Student: The target is an EthD domain-containing protein from Acuticoccus: MITRIGLFDGTIRPGREAAFYAYVWETMLPVWQAFPGLRELDVLTGDSPELGKAYPLVTSFRFDDRAALEAALASPERQTSLEKTRGLLEMFDGRVMHQVLAPLSRP

The starting binder is: QRFSPEDRQQVRDALRPLVFAAAADTGDPNPEESLDNLEGNVAGALDAGSLKLASNLIDEYIVLNVKDDALQARLQERAERITRLMARLAAAQ

Here is the predicted structure of the unmutated complex.
Amino acid sequence: MITRIGLFDGTIRPGREAAFYAYVWETMLPVWQAFPGLRELDVLTGDSPELGKAYPLVTSFRFDDRAALEAALASPERQTSLEKTRGLLEMFDGRVMHQVLAPLSRP
Amino acid sequence: QRFSPEDRQQVRDALRPLVFAAAADTGDPNPEESLDNLEGNVAGALDAGSLKLASNLIDEYIVLNVKDDALQARLQERAERITRLMARLAAAQ
């Protein structure tokens, strides 16, 4: 399996917390769930950060392999998610980073 | 197959102004870390032979990390030049 993690590294603008998470639930989640080849989606918030950094939002997308991930990232569904995410980012100050993770290989 | 260290450095050098301009727009306090992350993701796509994915990751970065519309348009032009660089490096392999 291949995992793509998204990290919303920053802060939700003051007074926008409820609207931010409502947008995630009502707008982002249906679009993300529609990604072709998606096996599992986790949508998480920071709880107990070791270094005092609690990410307001962390996403984890799992696919069978790199080809499946690449097909999803090239899809109309992914393009829709980028367009919708700009509306989310109007309530957010910071950066969004991604990382692709593979299982540790062992014989 | 992996891109050479020299080719990776060319891509990194091309990405640097894009990432640092975006950081100035969004208030990213650590643009060097952001550059490391984007370069790593782009290099992974190039090593897998997917120029389209590599280009899409750069476009995604602009969409997600640039708020100013004029800056976004300017960085999209830079992203197009980076894509041509990556295509040239891939063709030379």
């Amino acid at each position: 399996m291949i995992t793509r993690i998204g990290l919303f590294d920053g802060t939700i603008r003051p007074g926008r917390e409820a609207a931010f998470y409502a947008y995630v639930w009502e707008t982002m989640l249906p679009v993300w769930q529609a990604f072709p080849g998606l096996r599992e989606l986790d949508v998480l918030t920071g709880d107990s950060p070791e270094l005092g950094k609690a990410y307001p939002l962390v996403t984890s997308f799992r696919f069978d392999d790199r080809a499946a991930l690449e097909a999803a990232l090239a899809s109309p569904e992914r393009q829709t998610s980028l367009e919708k995410t700009r509306g989310l980012l109007e309530m957010f100050d910071g950066r969004v980073m991604h990382q692709v993770l593979a299982p540790l290989s062992r014989p | 197959q992996r891109f050479s260290p020299e080719d990776r450095q060319q891509v990194r050098d091309a990405l640097r102004p894009l990432v640092f301009a975006a950081a100035a727009d969004t208030g990213d306090p650590n643009p060097e870390e952001s550059l490391d992350n984007l370069e790593g993701n782009v290099a992974g796509a190039l090593d897998a032979g997917s120029l389209k994915l590599a280009s899409n990751l750069i476009d995604e970065y602009i969409v997600l990390n640039v708020k100013d519309d004029a800056l976004q348009a300017r960085l999209q032009e830079r992203a197009e030049r980076i894509t041509r660089l990556m295509a040239r490096l891939a063709a030379a392999q």

Tutor: All structures and binding effects here are model predictions, and experiments might show something different.

Student: What happens if the binder changes Ser34 to Ala, Leu53 to Thr and Lys67 to Arg?

Tutor: Predicted binding is about the same, so the starting design remains the parent, the basis for further changes. Ala34 gives up a hydrogen bond to target Arg95, while Thr53 gains one to target Glu70 but leaves target Leu73. Arg67 loses lysine's salt bridge with target Asp93, yet also escapes the like charge of target Arg13. Gains and losses may cancel.

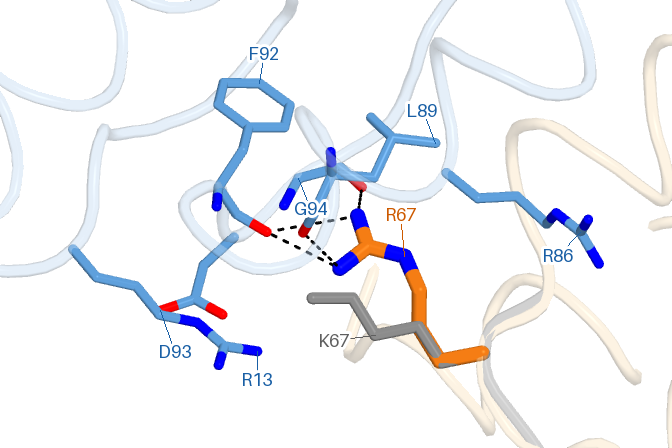
Lys67 to Arg, with the old side chain gray, the new one orange, and target residues including Arg13 and Asp93 blue. Only one of the repeated predictions is pictured each time, with dashes for its possible hydrogen bonds; the description keeps to bonds found in a majority of the models.

Student: What about Ser34 to Gln, Asn65 to Phe and Lys67 to Tyr?

Tutor: This design is predicted to bind far more weakly, with no reliable placement on the target. In the parent, Ser34 hydrogen-bonds to target Arg95, Asn65 to the backbone of target Val96, and Lys67 to that of target Leu89 and Phe92. Bulkier replacements may disrupt this network.

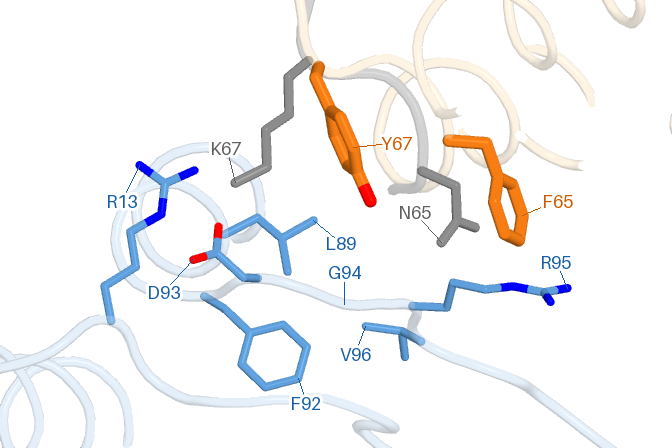
Lys67 to Tyr and Asn65 to Phe, with target Phe92, Asp93 and Val96.

Student: And Thr26 to Ser, Asp28 to Ser and Asn30 to Phe?

Tutor: The modelled interface deteriorates. The binder's loop loses the salt bridge from Asp28 to target Arg95, which seems the likeliest cost. Phe30 keeps its backbone hydrogen bond to that arginine, and Ser26, like threonine, only grazes target Gly94.

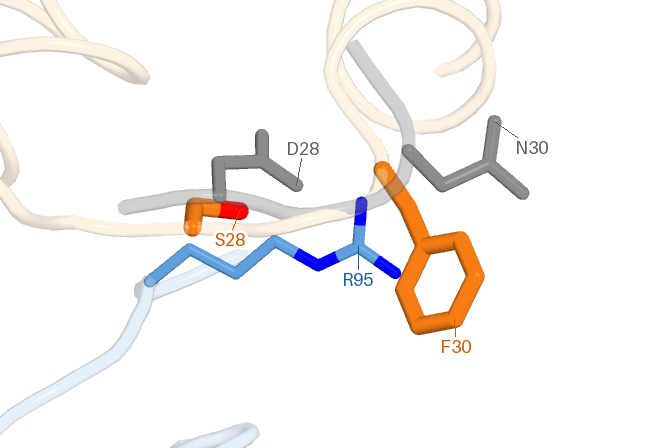
Asp28 to Ser and Asn30 to Phe, with target Arg95.

Student: How do Asn41 to Lys, Ala48 to Leu and Val63 to Ile fare?

Tutor: They are predicted to weaken binding greatly, and the binder's position becomes uncertain. Lysine removes the amide that bonds to the backbone of target His98. Val63 rests against target Leu82 and Arg86, and Ala48 lies near target Arg66, so larger side chains could crowd either spot.

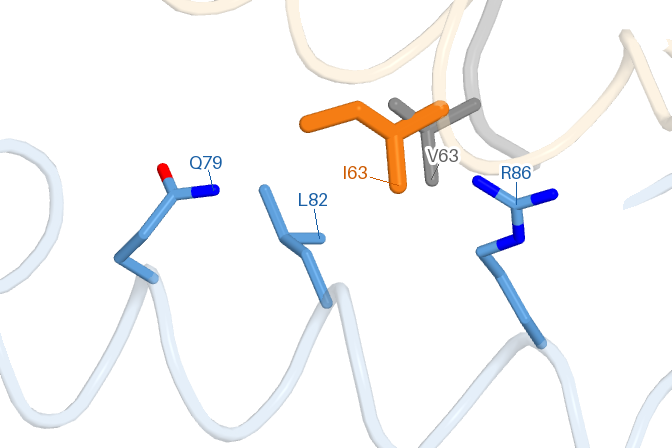
Val63 to Ile, with target Gln79, Leu82 and Arg86.

Student: Suppose we change Asn56 to Val, Glu60 to Asp and Asp69 to Glu.

Tutor: Weaker binding is predicted. Val56 gains contact with target Leu73. Asp60 keeps the salt bridges to target Arg4 and Arg78, but the shorter side chain no longer packs against Arg78 or target Leu82. Glu69 drops the salt bridge to target Arg86, and binder Asn37 loses its bond to target His98's backbone. Together, these losses may outweigh the gains.

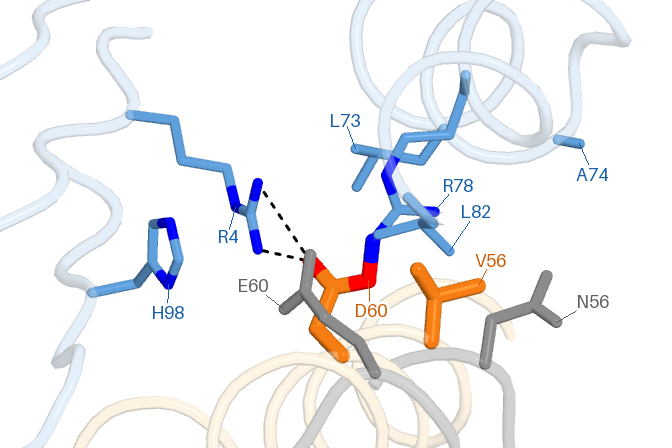
Glu60 to Asp and Asn56 to Val, with target Arg4, Leu73 and Arg78.

Student: What of Asn30 to Ile, Leu64 to Phe and Lys67 to Leu?

Tutor: Predicted binding falls sharply, with no dependable arrangement of the pair. Leu64, on the binder's third helix, nestles among target Leu82, Thr85, Leu89 and Val96, where a rigid ring may not fit. Leucine at 67 also lacks the charged tip that pairs with target Asp93.

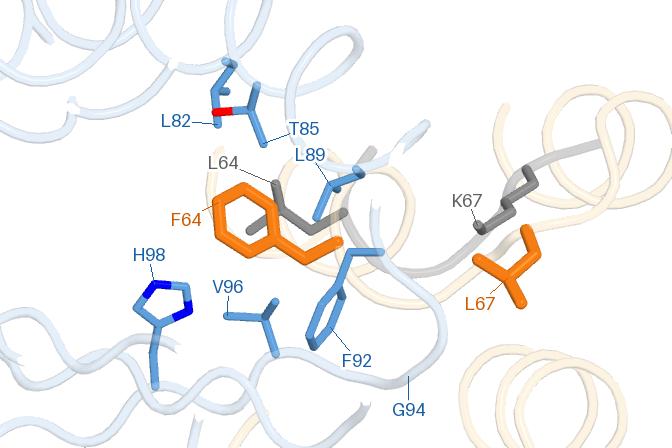
Leu64 to Phe and Lys67 to Leu, with target Leu82, Leu89 and Val96.

Student: What comes of Thr26 to Asn, Asn30 to Asp and Val66 to Thr?

Tutor: This design is predicted to bind more tightly and becomes the parent. Where threonine only brushed target Gly94, Asn26 hydrogen-bonds to its backbone through both side chain and main chain. Asp30 keeps the backbone bond to target Arg95 and adds negative charge nearby. Thr66 loses valine's backbone bond to target Arg86. The Gly94 bonds plausibly drive the gain, though the changes come together.

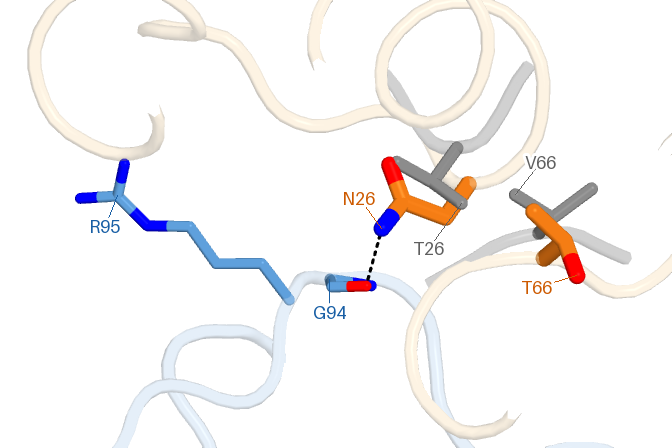
Thr26 to Asn and Val66 to Thr, with target Gly94 and Arg95.

Student: From that parent, how about Leu53 to Lys, Tyr61 to Ile and Asn65 to Trp?

Tutor: The modelled interface deteriorates severely, leaving no trustworthy binding geometry. Leu53 lies against target Glu70, and Tyr61 only skims target Val96. Replacing the small Asn65 amide that bonds to Val96's backbone with a bulky ring system is one possible cause.

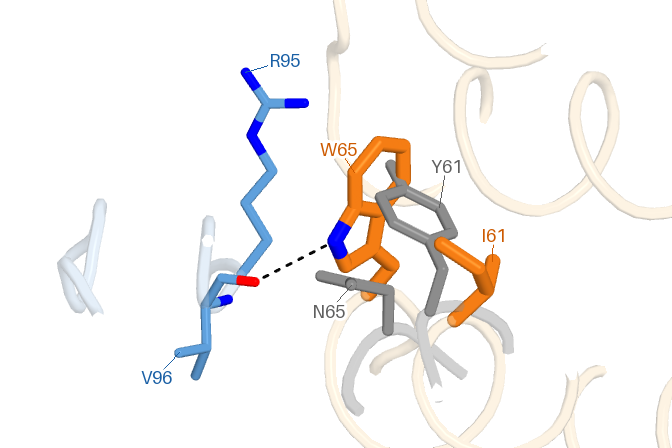
Asn65 to Trp and Tyr61 to Ile, with target Arg95 and Val96.

Student: And Asn26 to Tyr, Leu53 to Trp and Leu64 to Phe?

Tutor: Much weaker binding is expected, and the docking is unresolved. Tyrosine removes the amide that reaches target Gly94, tryptophan adds bulk by target Glu70, and phenylalanine may crowd target Leu82 and Val96. Their effects cannot be separated.

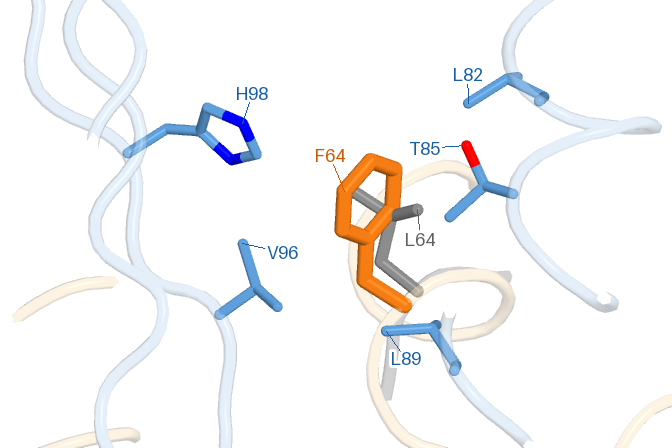
Leu64 to Phe, with target Leu82, Thr85 and Val96.

Student: What do Asn41 to Ser, Leu53 to Tyr and Glu60 to Ser do?

Tutor: They are predicted to weaken binding. Ser41 no longer bonds to the backbone of target His98. Ser60 hydrogen-bonds to target Arg78, but without a charge it loses the salt bridges to that residue and target Arg4. Tyr53 extends its packing from target Glu70 to Leu73, apparently too little to compensate.

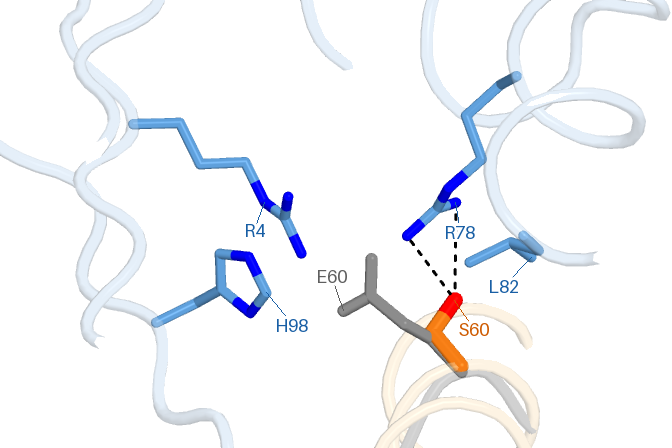
Glu60 to Ser, with target Arg4 and Arg78.

Student: How about Leu53 to Arg, Tyr61 to Met and Leu64 to Phe?

Tutor: The binder is predicted to bind far more weakly, with no convincing fit. Arg53 could in principle pair with target Glu70, and Tyr61 has little contact to lose. Phe64 keeps appearing with different companions and the same result, which suggests its site by target Leu82 and Val96 is too tight for a ring.

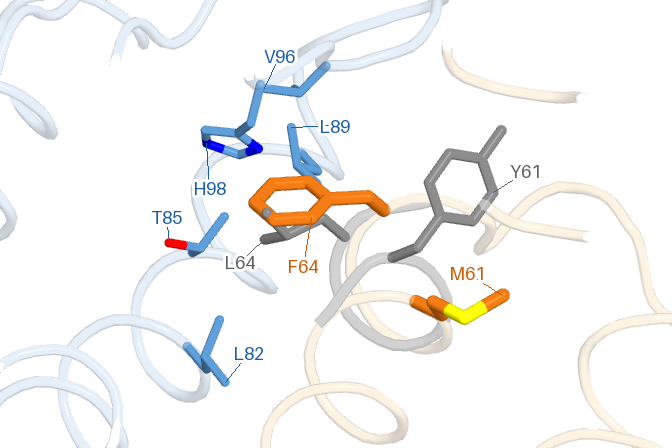
Leu64 to Phe and Tyr61 to Met, with target Leu82 and Val96.

Student: What about Asn26 to Glu, Asn65 to Tyr and Gln72 to Asp?

Tutor: The modelled interface deteriorates greatly. Glu26 loses the hydrogen bonds to target Gly94, and binder Asp30 lets go of target Arg95, so that loop region seems to loosen. Asp72 makes no lasting contact. Tyr65 still bonds to target Val96's backbone and packs against target Leu89 and Arg95, so a ring can fit there, and bulk alone may not explain the earlier results at 65.

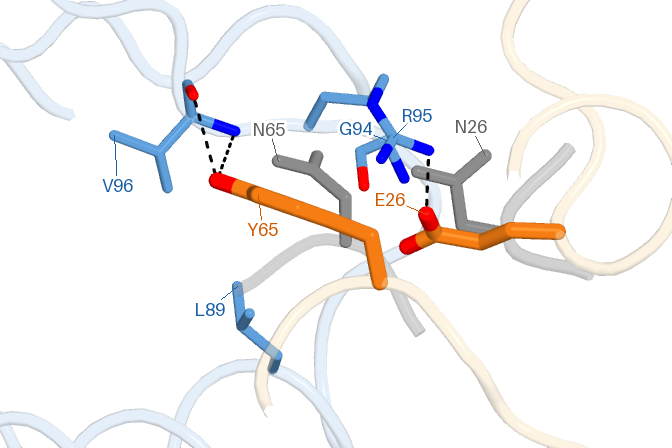
Asn65 to Tyr and Asn26 to Glu, with target Gly94, Arg95 and Val96.

Student: And Leu53 to Phe, Asn56 to Leu and Asp69 to Glu?

Tutor: These are predicted to strengthen binding, and this design becomes the parent. Leu53 packed only against target Glu70, whereas Phe53 spreads across Leu69, Glu70 and Leu73 of that target helix. Leu56 trades hydrogen bonds with target Leu73 and Arg78 for packing against target Ala74. Glu69 loses the salt bridge to target Arg86, which binder Gln72 now hydrogen-bonds to. Covering more nonpolar surface probably explains the gain.

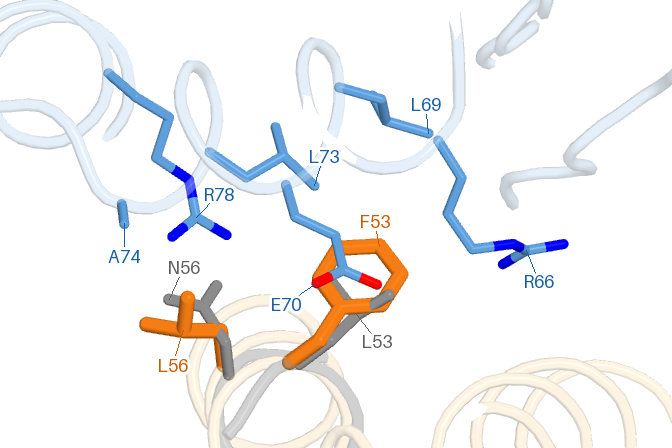
Leu53 to Phe and Asn56 to Leu, with target Leu69, Glu70, Leu73 and Ala74.

Student: What follows from Phe20 to Glu, Asp47 to Glu and Leu56 to Asp?

Tutor: That design is predicted to bind more weakly. Asp56 loses leucine's packing against target Ala74 and forms no salt bridge with nearby target Arg78. Binder positions 20 and 47 make no steady target contact before or after, so 56 is the likeliest cause, though effects on the binder's fold remain possible.

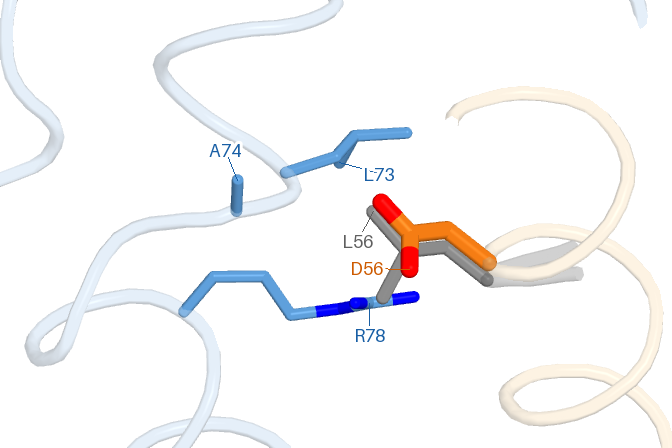
Leu56 to Asp, with target Leu73, Ala74 and Arg78.

Student: What about Asp28 to Glu, Ala48 to Pro and Glu60 to Tyr?

Tutor: Predicted binding drops steeply, and the complex cannot be placed with confidence. Tyr60 cannot form salt bridges with target Arg4 and Arg78, and proline may distort the binder's second helix. Glu28 keeps the charge that pairs with target Arg95 but alters its reach.

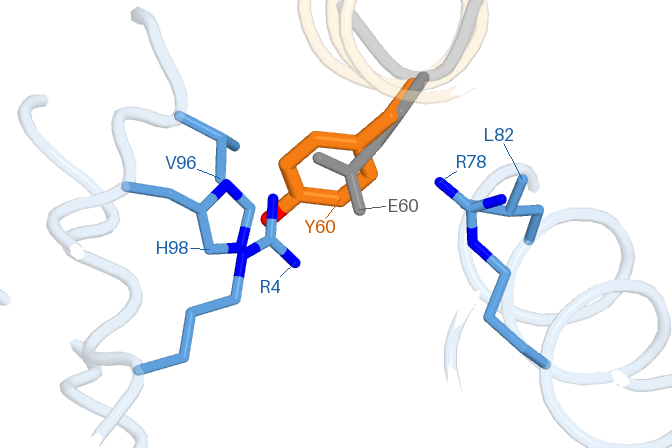
Glu60 to Tyr, overlaid on the parent's pose, with target Arg4 and Arg78.

Student: And Phe53 to Leu, Glu60 to Thr and Leu64 to Lys?

Tutor: A large loss of binding is predicted, without a credible bound arrangement. Leu53 gives up the ring covering target Leu69 and Leu73, and Thr60 removes the charge facing target Arg4 and Arg78. Lys64 would put a charge against target Leu82 and Val96, which is probably costly.

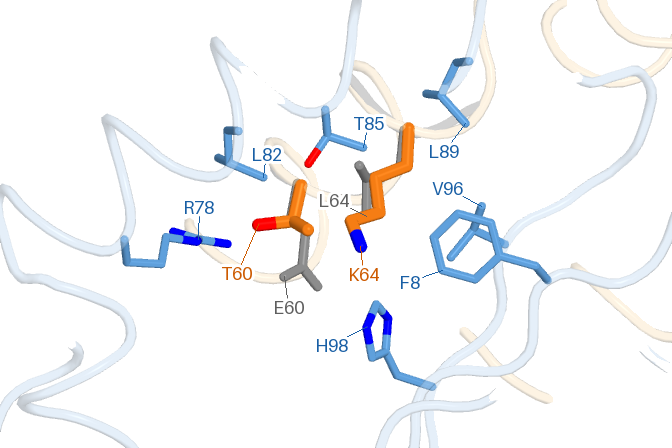
Leu64 to Lys and Glu60 to Thr, overlaid on the parent's pose, with target Arg78, Leu82 and Val96.

Student: Which design is best overall?

Tutor: The one carrying Thr26 to Asn, Asn30 to Asp, Leu53 to Phe, Asn56 to Leu, Val66 to Thr and Asp69 to Glu. It is predicted to bind far more tightly than the start, with a confidently modelled interface.

Its sequence is: QRFSPEDRQQVRDALRPLVFAAAADNGDPDPEESLDNLEGNVAGALDAGSLKFASLLIDEYIVLNTKDEALQARLQERAERITRLMARLAAAQ

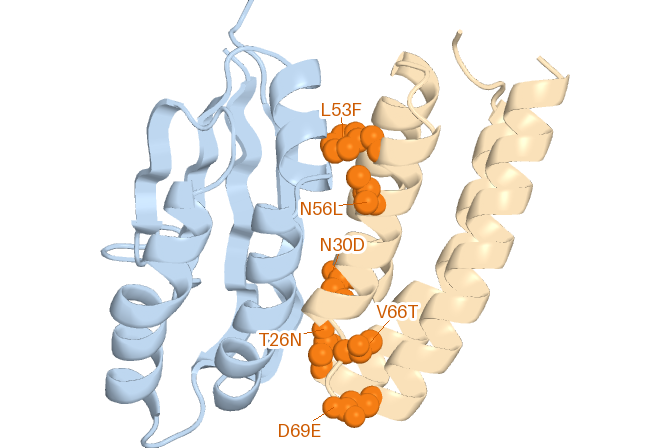
The final complex, with the target pale blue, the binder pale orange and side chains that differ from the start as orange spheres.

Student: What does this target want from a binder?

Tutor: Changes come in groups, so individual preferences are inferences. Along the target's strands, the predictions favor hydrogen bonds to its backbone: binder Asn26 to Gly94, Asn65 to Val96, Asn37 and Asn41 to His98, and Lys67 to Phe92. They also favor acids facing the target's arginines: binder Asp28 and Glu33 at Arg95, supported by Ser34, and Glu60 reaching Arg4 and Arg78.

Against the target's helices, they favor fitted nonpolar side chains: binder Phe53 over Leu69 and Leu73, Leu56 on Ala74, and Leu64 between Leu82, Thr85 and the strand's Val96. They disfavor a ring or charge at binder position 64, shortening or neutralizing Glu60, an acid at 56, and giving up Asp28's charge or the amides at 26, 41 and 65.